The target is a DUF4410 domain-containing protein from Gammaproteobacteria.

Target sequence: MKRSFGLITLLSLFMLAGCATTPADVAGAGTQLETRQIQTREYDTLDKAMTMRSVIATLQDLGFTIDQADAELGTVTATRLHEYTMRMTVTVVQKEGRRISVRANARVGENSVTDANTYQDFFVVLDKAMFLTLHKVD

Starting binder, a nanobody (residues are numbered sequentially along each chain): QVQLVESGGGLVRTGGSLRLSCAASGSTLGNNNVKWYRQAPGLQREWIATIFPRFKNDYASSVEGRFTGSRENEETVYLYLNNLEPEDTAVYYCEVFDRETFGNYWGQGTQVTVSS

This is the structural model for those sequences.
Amino acid sequence: MKRSFGLITLLSLFMLAGCATTPADVAGAGTQLETRQIQTREYDTLDKAMTMRSVIATLQDLGFTIDQADAELGTVTATRLHEYTMRMTVTVVQKEGRRISVRANARVGENSVTDANTYQDFFVVLDKAMFLTLHKVD
Amino acid sequence: QVQLVESGGGLVRTGGSLRLSCAASGSTLGNNNVKWYRQAPGLQREWIATIFPRFKNDYASSVEGRFTGSRENEETVYLYLNNLEPEDTAVYYCEVFDRETFGNYWGQGTQVTVSS
Repeated sequence: MKRSFGLITLLSLFMLAGCATTPADVAGAGTQLETRQIQTREYDTLDKAMTMRSVIATLQDLGFTIDQADAELGTVTATRLHEYTMRMTVTVVQKEGRRISVRANARVGENSVTDANTYQDFFVVLDKAMFLTLHKVD
Repeated sequence: QVQLVESGGGLVRTGGSLRLSCAASGSTLGNNNVKWYRQAPGLQREWIATIFPRFKNDYASSVEGRFTGSRENEETVYLYLNNLEPEDTAVYYCEVFDRETFGNYWGQGTQVTVSS
């Protein structure tokens, strides 16, 4: 009378395997949402040229060299060299209601950067530069 | 308009050292990054270093470990050339992207000649 014991053990192992697929899907979705949310900041200003100068200063302080800046288009492209090359494109767009939007896109090779810390590091420095500029007599 | 001036070039024997400088005439470098290039006769201009105010410097593999950049202040950047070899013979240029004008500016260059 030992046939029932082996069947119960197999069911327990099967149930444990079924839990692994659900947490991975939820974690993946949260990561993508976090990345999109941190790629854009808005500032209460009409001064696009000042905003672009702050973006350029921020990139240079983070170890980027500027490849191109176009004040009319509101675009800045920059490259940082280390063991690998990171390219960043920053777009500055004037919006309605006295606001300017800054969007950053970083790439390593052909892959878009999805690491939240990369964008957070950029915007932390940019926010400080924007605050000092908007509150200083220069 | 920013005018850059390189200086410190000269003739040196293999294994010798030189100190190059890059300064803005009638202005400052500010917190702008300074890039160093060189051009040997008959070759294309080669990037060799980028000197940052608040980030570690970048170097081309051809000069890493031998060349060291420093920024003394907002007015002058130095490039120390050590253990020089004949293949380091070139005109050395500095370049600045100026965040105020959105423009690139170059110096006229300084000649470095390394003899055997």

All structures here are computed models, and the binding outcomes are predicted from them rather than measured.

## Mutant 1

Your budget covers only mutants that improve binding. Does a binder with F52→Y, F55→G and D58→Y qualify? In the starting design, our first reference, F52 rests on target G63 and T65, F55 lies against target L62, G63 and H82, and D58 grazes target L81 and H82.

It does not: predicted binding falls sharply. The model finds no reliable placement for the binder, so contacts cannot tell us which change is responsible.

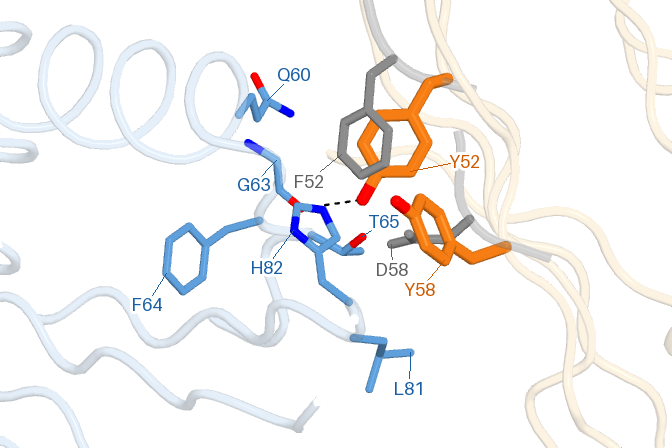
F52→Y and D58→Y near target G63, T65, L81 and H82, with old side chains gray, new ones orange and target residues blue. These views use one predicted model apiece and draw its polar contacts as dashes; a bond that most other predictions lack is treated as absent in the text.

## Mutant 2

What verdict would you give N33→Q, T50→Y and F55→Y? N33 touches target Q60 and hydrogen-bonds to the backbone of target F64. T50 sits on target T65, and F55 on target L62, G63 and H82.

Very favourable: predicted binding rises greatly, and this becomes the reference. Q33 hydrogen-bonds to target Q60 and the I66 backbone while packing against target T65 and I66. Y50 spans target T65 and L81, and Y55 keeps target L62 and G63. Binder K35 gains a hydrogen bond to the target I66 backbone and a salt bridge with target D67. Glutamine's extra reach may suit this target strand, though the three changes are not separated here.

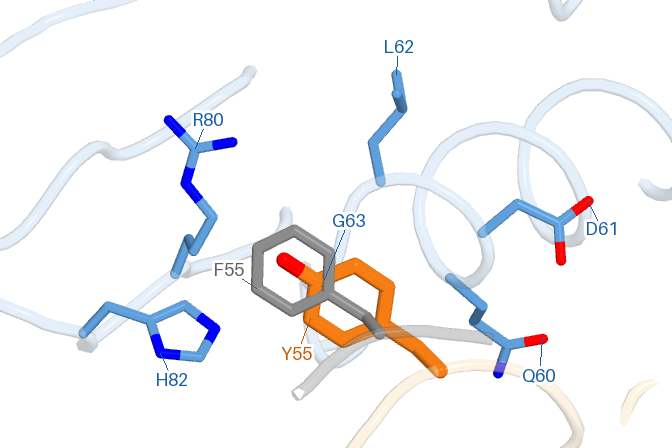
F55→Y beside target D61, L62, G63 and H82.

## Mutant 3

Is a mutant with F52→G, K56→G and D58→A expected to bind less well than the reference? F52 covers target G63, F64 and T65, K56 has no lasting contact, and D58 only brushes target L81.

Yes, far less well, and no dependable complex emerges. Losing the ring and adding two flexible glycines may unsettle the binder's CDR2 loop, but there are no contacts to confirm that.

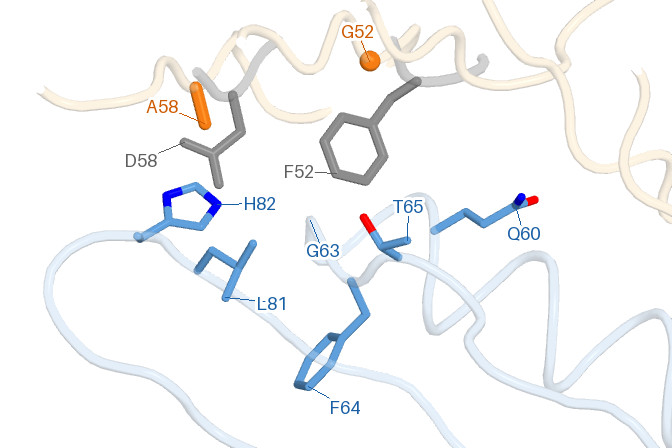
F52→G and D58→A near target G63, F64, T65 and L81.

## Mutant 4

How should F52→H, P53→Q and F97→I together rank against the reference? F52 lies along target G63 to T65, P53 grazes target Q60, and F97 meets target I56, I66 and A69.

Below it in predicted binding. H52 only skims target G63 and T65, Q53 makes no stable contact, and I97 keeps target I56 and I66 but misses A69. Binder K35 also loses its salt bridge. Thinner nonpolar packing at two sites is a plausible cause.

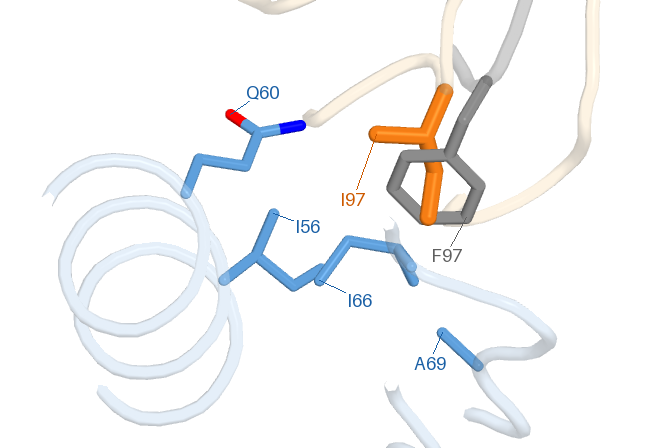
F97→I among target I56, I66 and A69.

## Mutant 5

If only improvements are worth making, do R54→M, Y55→W and R99→W make the cut? R54 forms a salt bridge with target D61, and Y55 rests on target L62 and G63. R99 touches target I56 and has a backbone hydrogen bond with target R53.

They do not: modelled binding is much weaker, with no trustworthy docking arrangement. Methionine cannot keep the salt bridge, and two tryptophans may be hard to accommodate, but the blame cannot be divided.

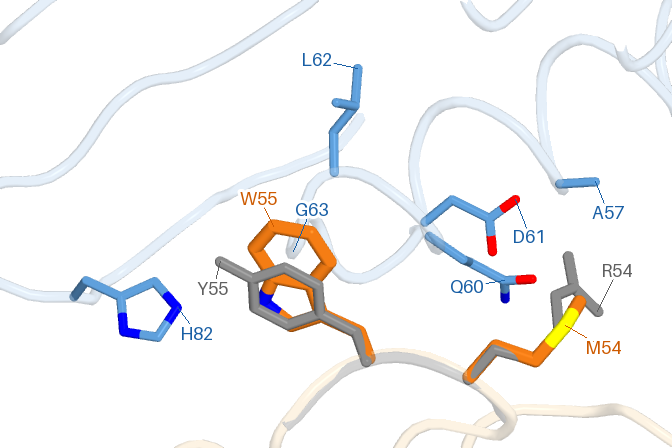
Y55→W and R54→M, laid onto the reference pose, near target D61, L62, G63 and H82.

## Mutant 6

What is your verdict on R99→V alone? This replaces the CDR3 arginine that leans on target I56 and shares a backbone hydrogen bond with target R53.

Favourable: predicted binding goes up, and V99 joins the reference. Valine keeps the backbone bond but gives up target I56, and binder N104 loses a hydrogen bond to the target D67 backbone. These contacts do not explain the gain. Possibly it helps to remove a positive charge near the positively charged target R53.

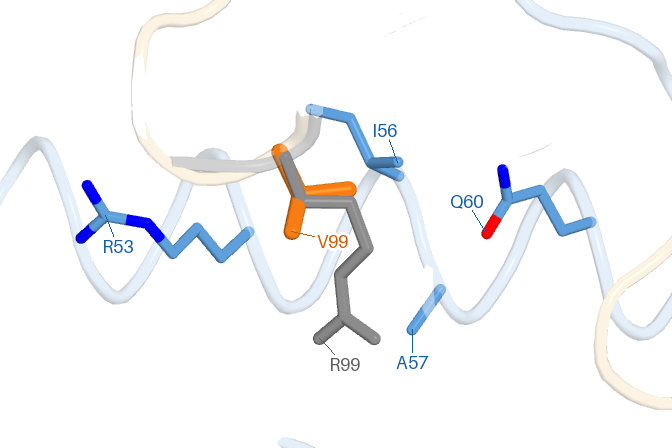
R99→V beside target R53, I56, A57 and Q60.

## Mutant 7

Do Y50→L, Y55→I and F102→Y weaken predicted binding? Y50 touches target T65 and L81. In the current reference, Y55 lies against target D61, L62, G63 and H82, hydrogen-bonding to the last. F102 nestles among target A49, M52, R53, I56, A69 and A71.

No, the mutant is predicted to bind about as well, and the reference stays. L50 keeps only target T65, and I55 only target D61, while Y102 trades target A49 and R53 for D70. Binder V99 and E100 lose their bonds to target R53, but R54 and N104 gain hydrogen bonds to the target backbone at A57 and D67, respectively. The gains may offset the losses.

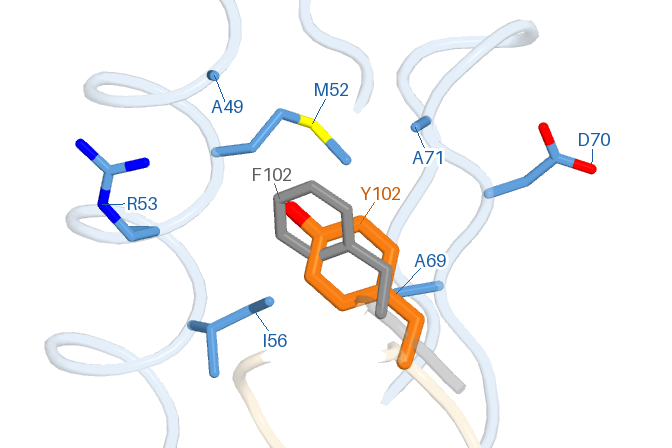
F102→Y among target M52, I56, A69, D70 and A71.

## Mutant 8

Where would you rank Y55→W by itself? The tyrosine contacts target D61, L62 and G63, and both touches and hydrogen-bonds to target H82.

Below the reference: computed binding drops. W55 touches the same four residues but lacks the hydrogen bond. Mutant 7 also lacks that bond, at no net cost, so tryptophan's bulk may matter as well.

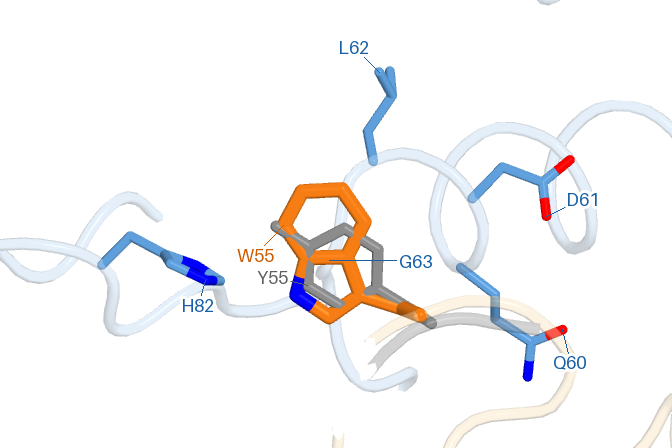
Y55→W against target D61, L62, G63 and H82.

## Mutant 9

Would you spend a budget reserved for improvements on F52→L, D58→Y and Y59→L? F52 covers target G63, F64 and T65, D58 just reaches target H82, and Y59 has no persistent contact.

This mutant qualifies: predicted binding rises, and all three changes enter the reference. L52 keeps the ring's three partners, and L59 still has no regular partner. Y58 packs against target G63, T65, L81 and H82, hydrogen-bonding to the G63 backbone and to H82.

A ring tipped with a hydroxyl plausibly suits this partly nonpolar patch better than a short, charged aspartate. Yet D58→Y also appears in the poorly ranked mutant 1, so any benefit seems to depend on its neighbours.

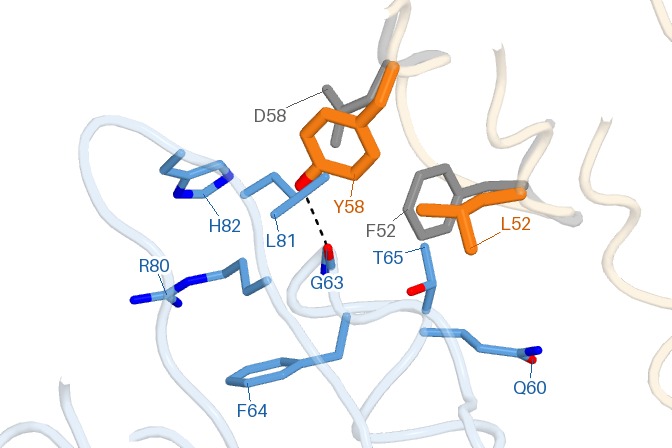
F52→L and D58→Y near target G63, F64, T65, L81 and H82.

## Mutant 10

How would you judge L52→R, F97→P and N104→S? L52 lies along target G63 to T65, F97 meets target I56, I66 and A69, and N104 hydrogen-bonds to the target D67 backbone.

Very unfavourable: predicted binding falls steeply. R52 hydrogen-bonds to the target G63 backbone but loses leucine's packing, and neither P97 nor S104 holds a contact. New hydrogen bonds form to target Q60 and D61, while binder K35 loses its salt bridge and binder W47 leaves target L81. The new polar contacts apparently cannot replace so much lost packing.

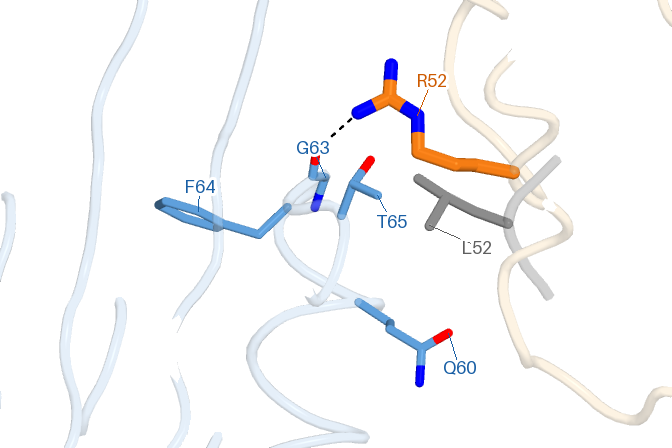
L52→R beside target G63, F64 and T65.

## Mutant 11

Does Y50→N leave the binder with a weaker predicted hold than the reference? Y50 bridges target T65 and L81.

No, modelled binding is about the same, and the reference is kept. N50 touches and hydrogen-bonds to target T65 but misses L81. Binder Q33 and K35 each lose a hydrogen bond, and binder Y58 slips off target T65. The ring at position 50 appears dispensable.

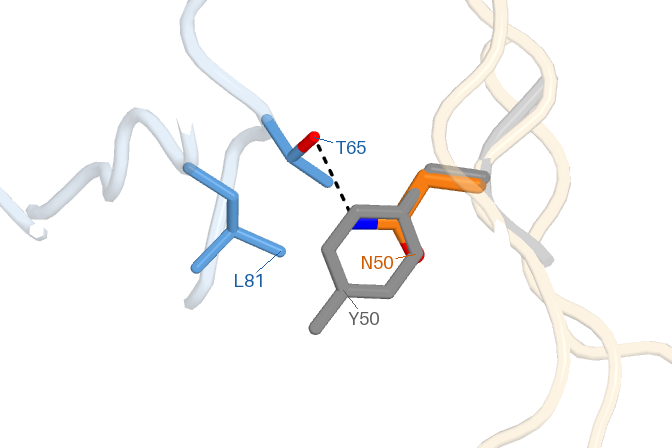
Y50→N with target T65 and L81.

## Mutant 12

How does Y50→T rank against the reference? It restores the starting residue in place of the ring that touches target T65 and L81.

Level in predicted binding, so Y50 stays. T50 touches only target T65. Binder Q33 loses its bond to target Q60, and K35 its bonds to target I66 and D67, without evident cost. Every residue tried at position 50 reaches target T65, which may be all that is needed there.

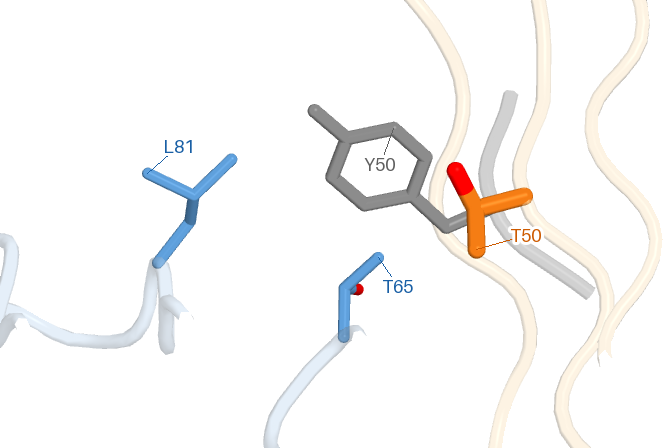
Y50→T with target T65 and L81.

## Mutant 13

With funds only for stronger binders, do Q33→V, L52→S and R54→Y qualify? Q33 hydrogen-bonds to target Q60 and the I66 backbone, and touches target T65 and I66. L52 covers target G63 to T65. R54 bonds to the target A57 backbone and pairs with target D61.

They do not: expected binding is far weaker, and the model cannot place the binder with confidence. Removing an amide, a nonpolar side chain and a positive charge together probably costs too many interactions.

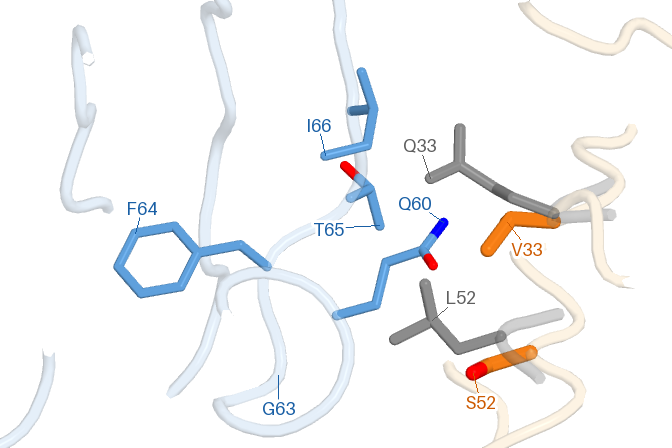
Q33→V and L52→S, laid onto the reference pose, near target Q60, G63, T65 and I66.

## Mutant 14

What verdict does K35→Y deserve? K35 hydrogen-bonds to the target I66 backbone and forms a salt bridge with target D67.

Strongly unfavourable: predicted binding drops a long way. Y35 keeps the backbone bond but cannot form the salt bridge, and binder Y58 loses its packing against target G63 and its hold on target H82. Mutant 12 tolerates losing the same salt bridge, so the bulky ring may do further harm by shifting the interface.

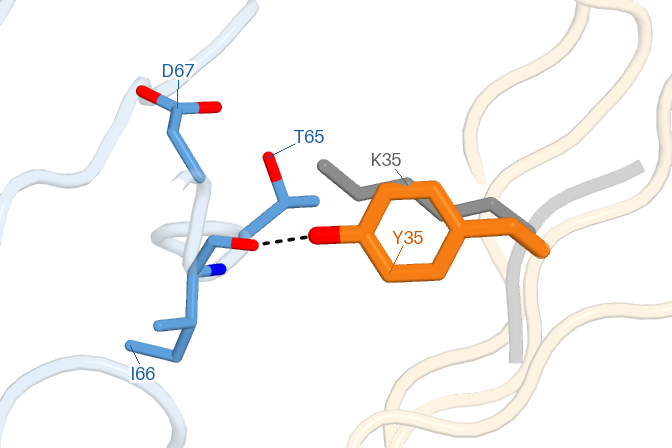
K35→Y beside target T65, I66 and D67.

## Mutant 15

Is binding predicted to suffer with L52→Y, R54→T and F102→S? L52 rests on target G63 to T65, R54 bonds to target A57 and D61, and F102 sits among target A49, M52, R53, I56, A69 and A71.

Yes, severely, and no convincing complex is modelled. Serine is probably too small and polar for the patch under F102, and threonine cannot form a salt bridge, though no single cause is isolated.

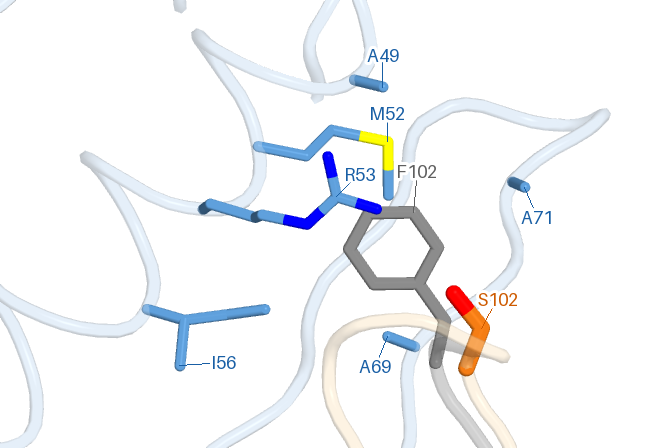
F102→S, laid onto the reference pose, among target M52, R53, I56 and A69.

## What the predictions favour

The best design is mutant 9, predicted to bind far better than the start. It carries N33→Q, T50→Y, F52→L, F55→Y, D58→Y, Y59→L and R99→V.

Final sequence: QVQLVESGGGLVRTGGSLRLSCAASGSTLGNNQVKWYRQAPGLQREWIAYILPRYKNYLASSVEGRFTGSRENEETVYLYLNNLEPEDTAVYYCEVFDVETFGNYWGQGTQVTVSS

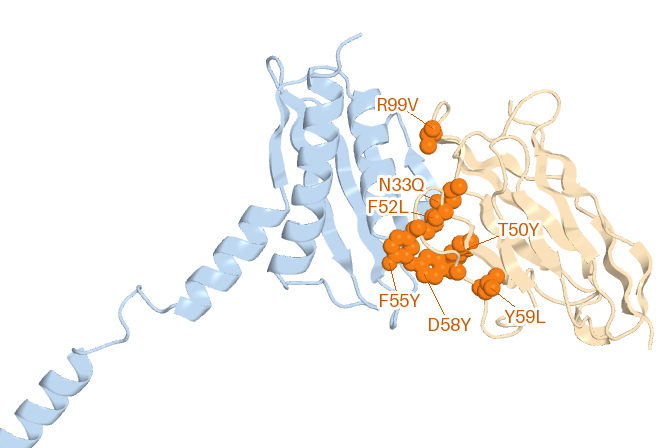
The whole final complex, with the target pale blue, the binder pale orange and side chains that differ from the start as orange spheres.

The predictions favour nonpolar cover in two places. Binder F97 and F102 supply aromatic rings for the patch around target I56 and A69, while leucine or phenylalanine at binder position 52 lies along target G63 to T65. Nearby, tyrosines at binder positions 55 and 58 combine packing with hydrogen bonds to target H82.

Around these, the favoured binder has matched polar partners: Q33 for target Q60 and the I66 backbone, K35 for target D67, and R54 for target D61. Valine is preferred to arginine at binder position 99, beside target R53, while binder position 50 accepts varied side chains.

The clearest things to avoid in the binder are tyrosine at 35 and tryptophan at 55, each of which lowers predicted binding alone. Tiny or polar residues at 52, tyrosine included, also look risky, as does losing R54 or the rings at 97 and 102, but those warnings rest on mutants with several changes at once.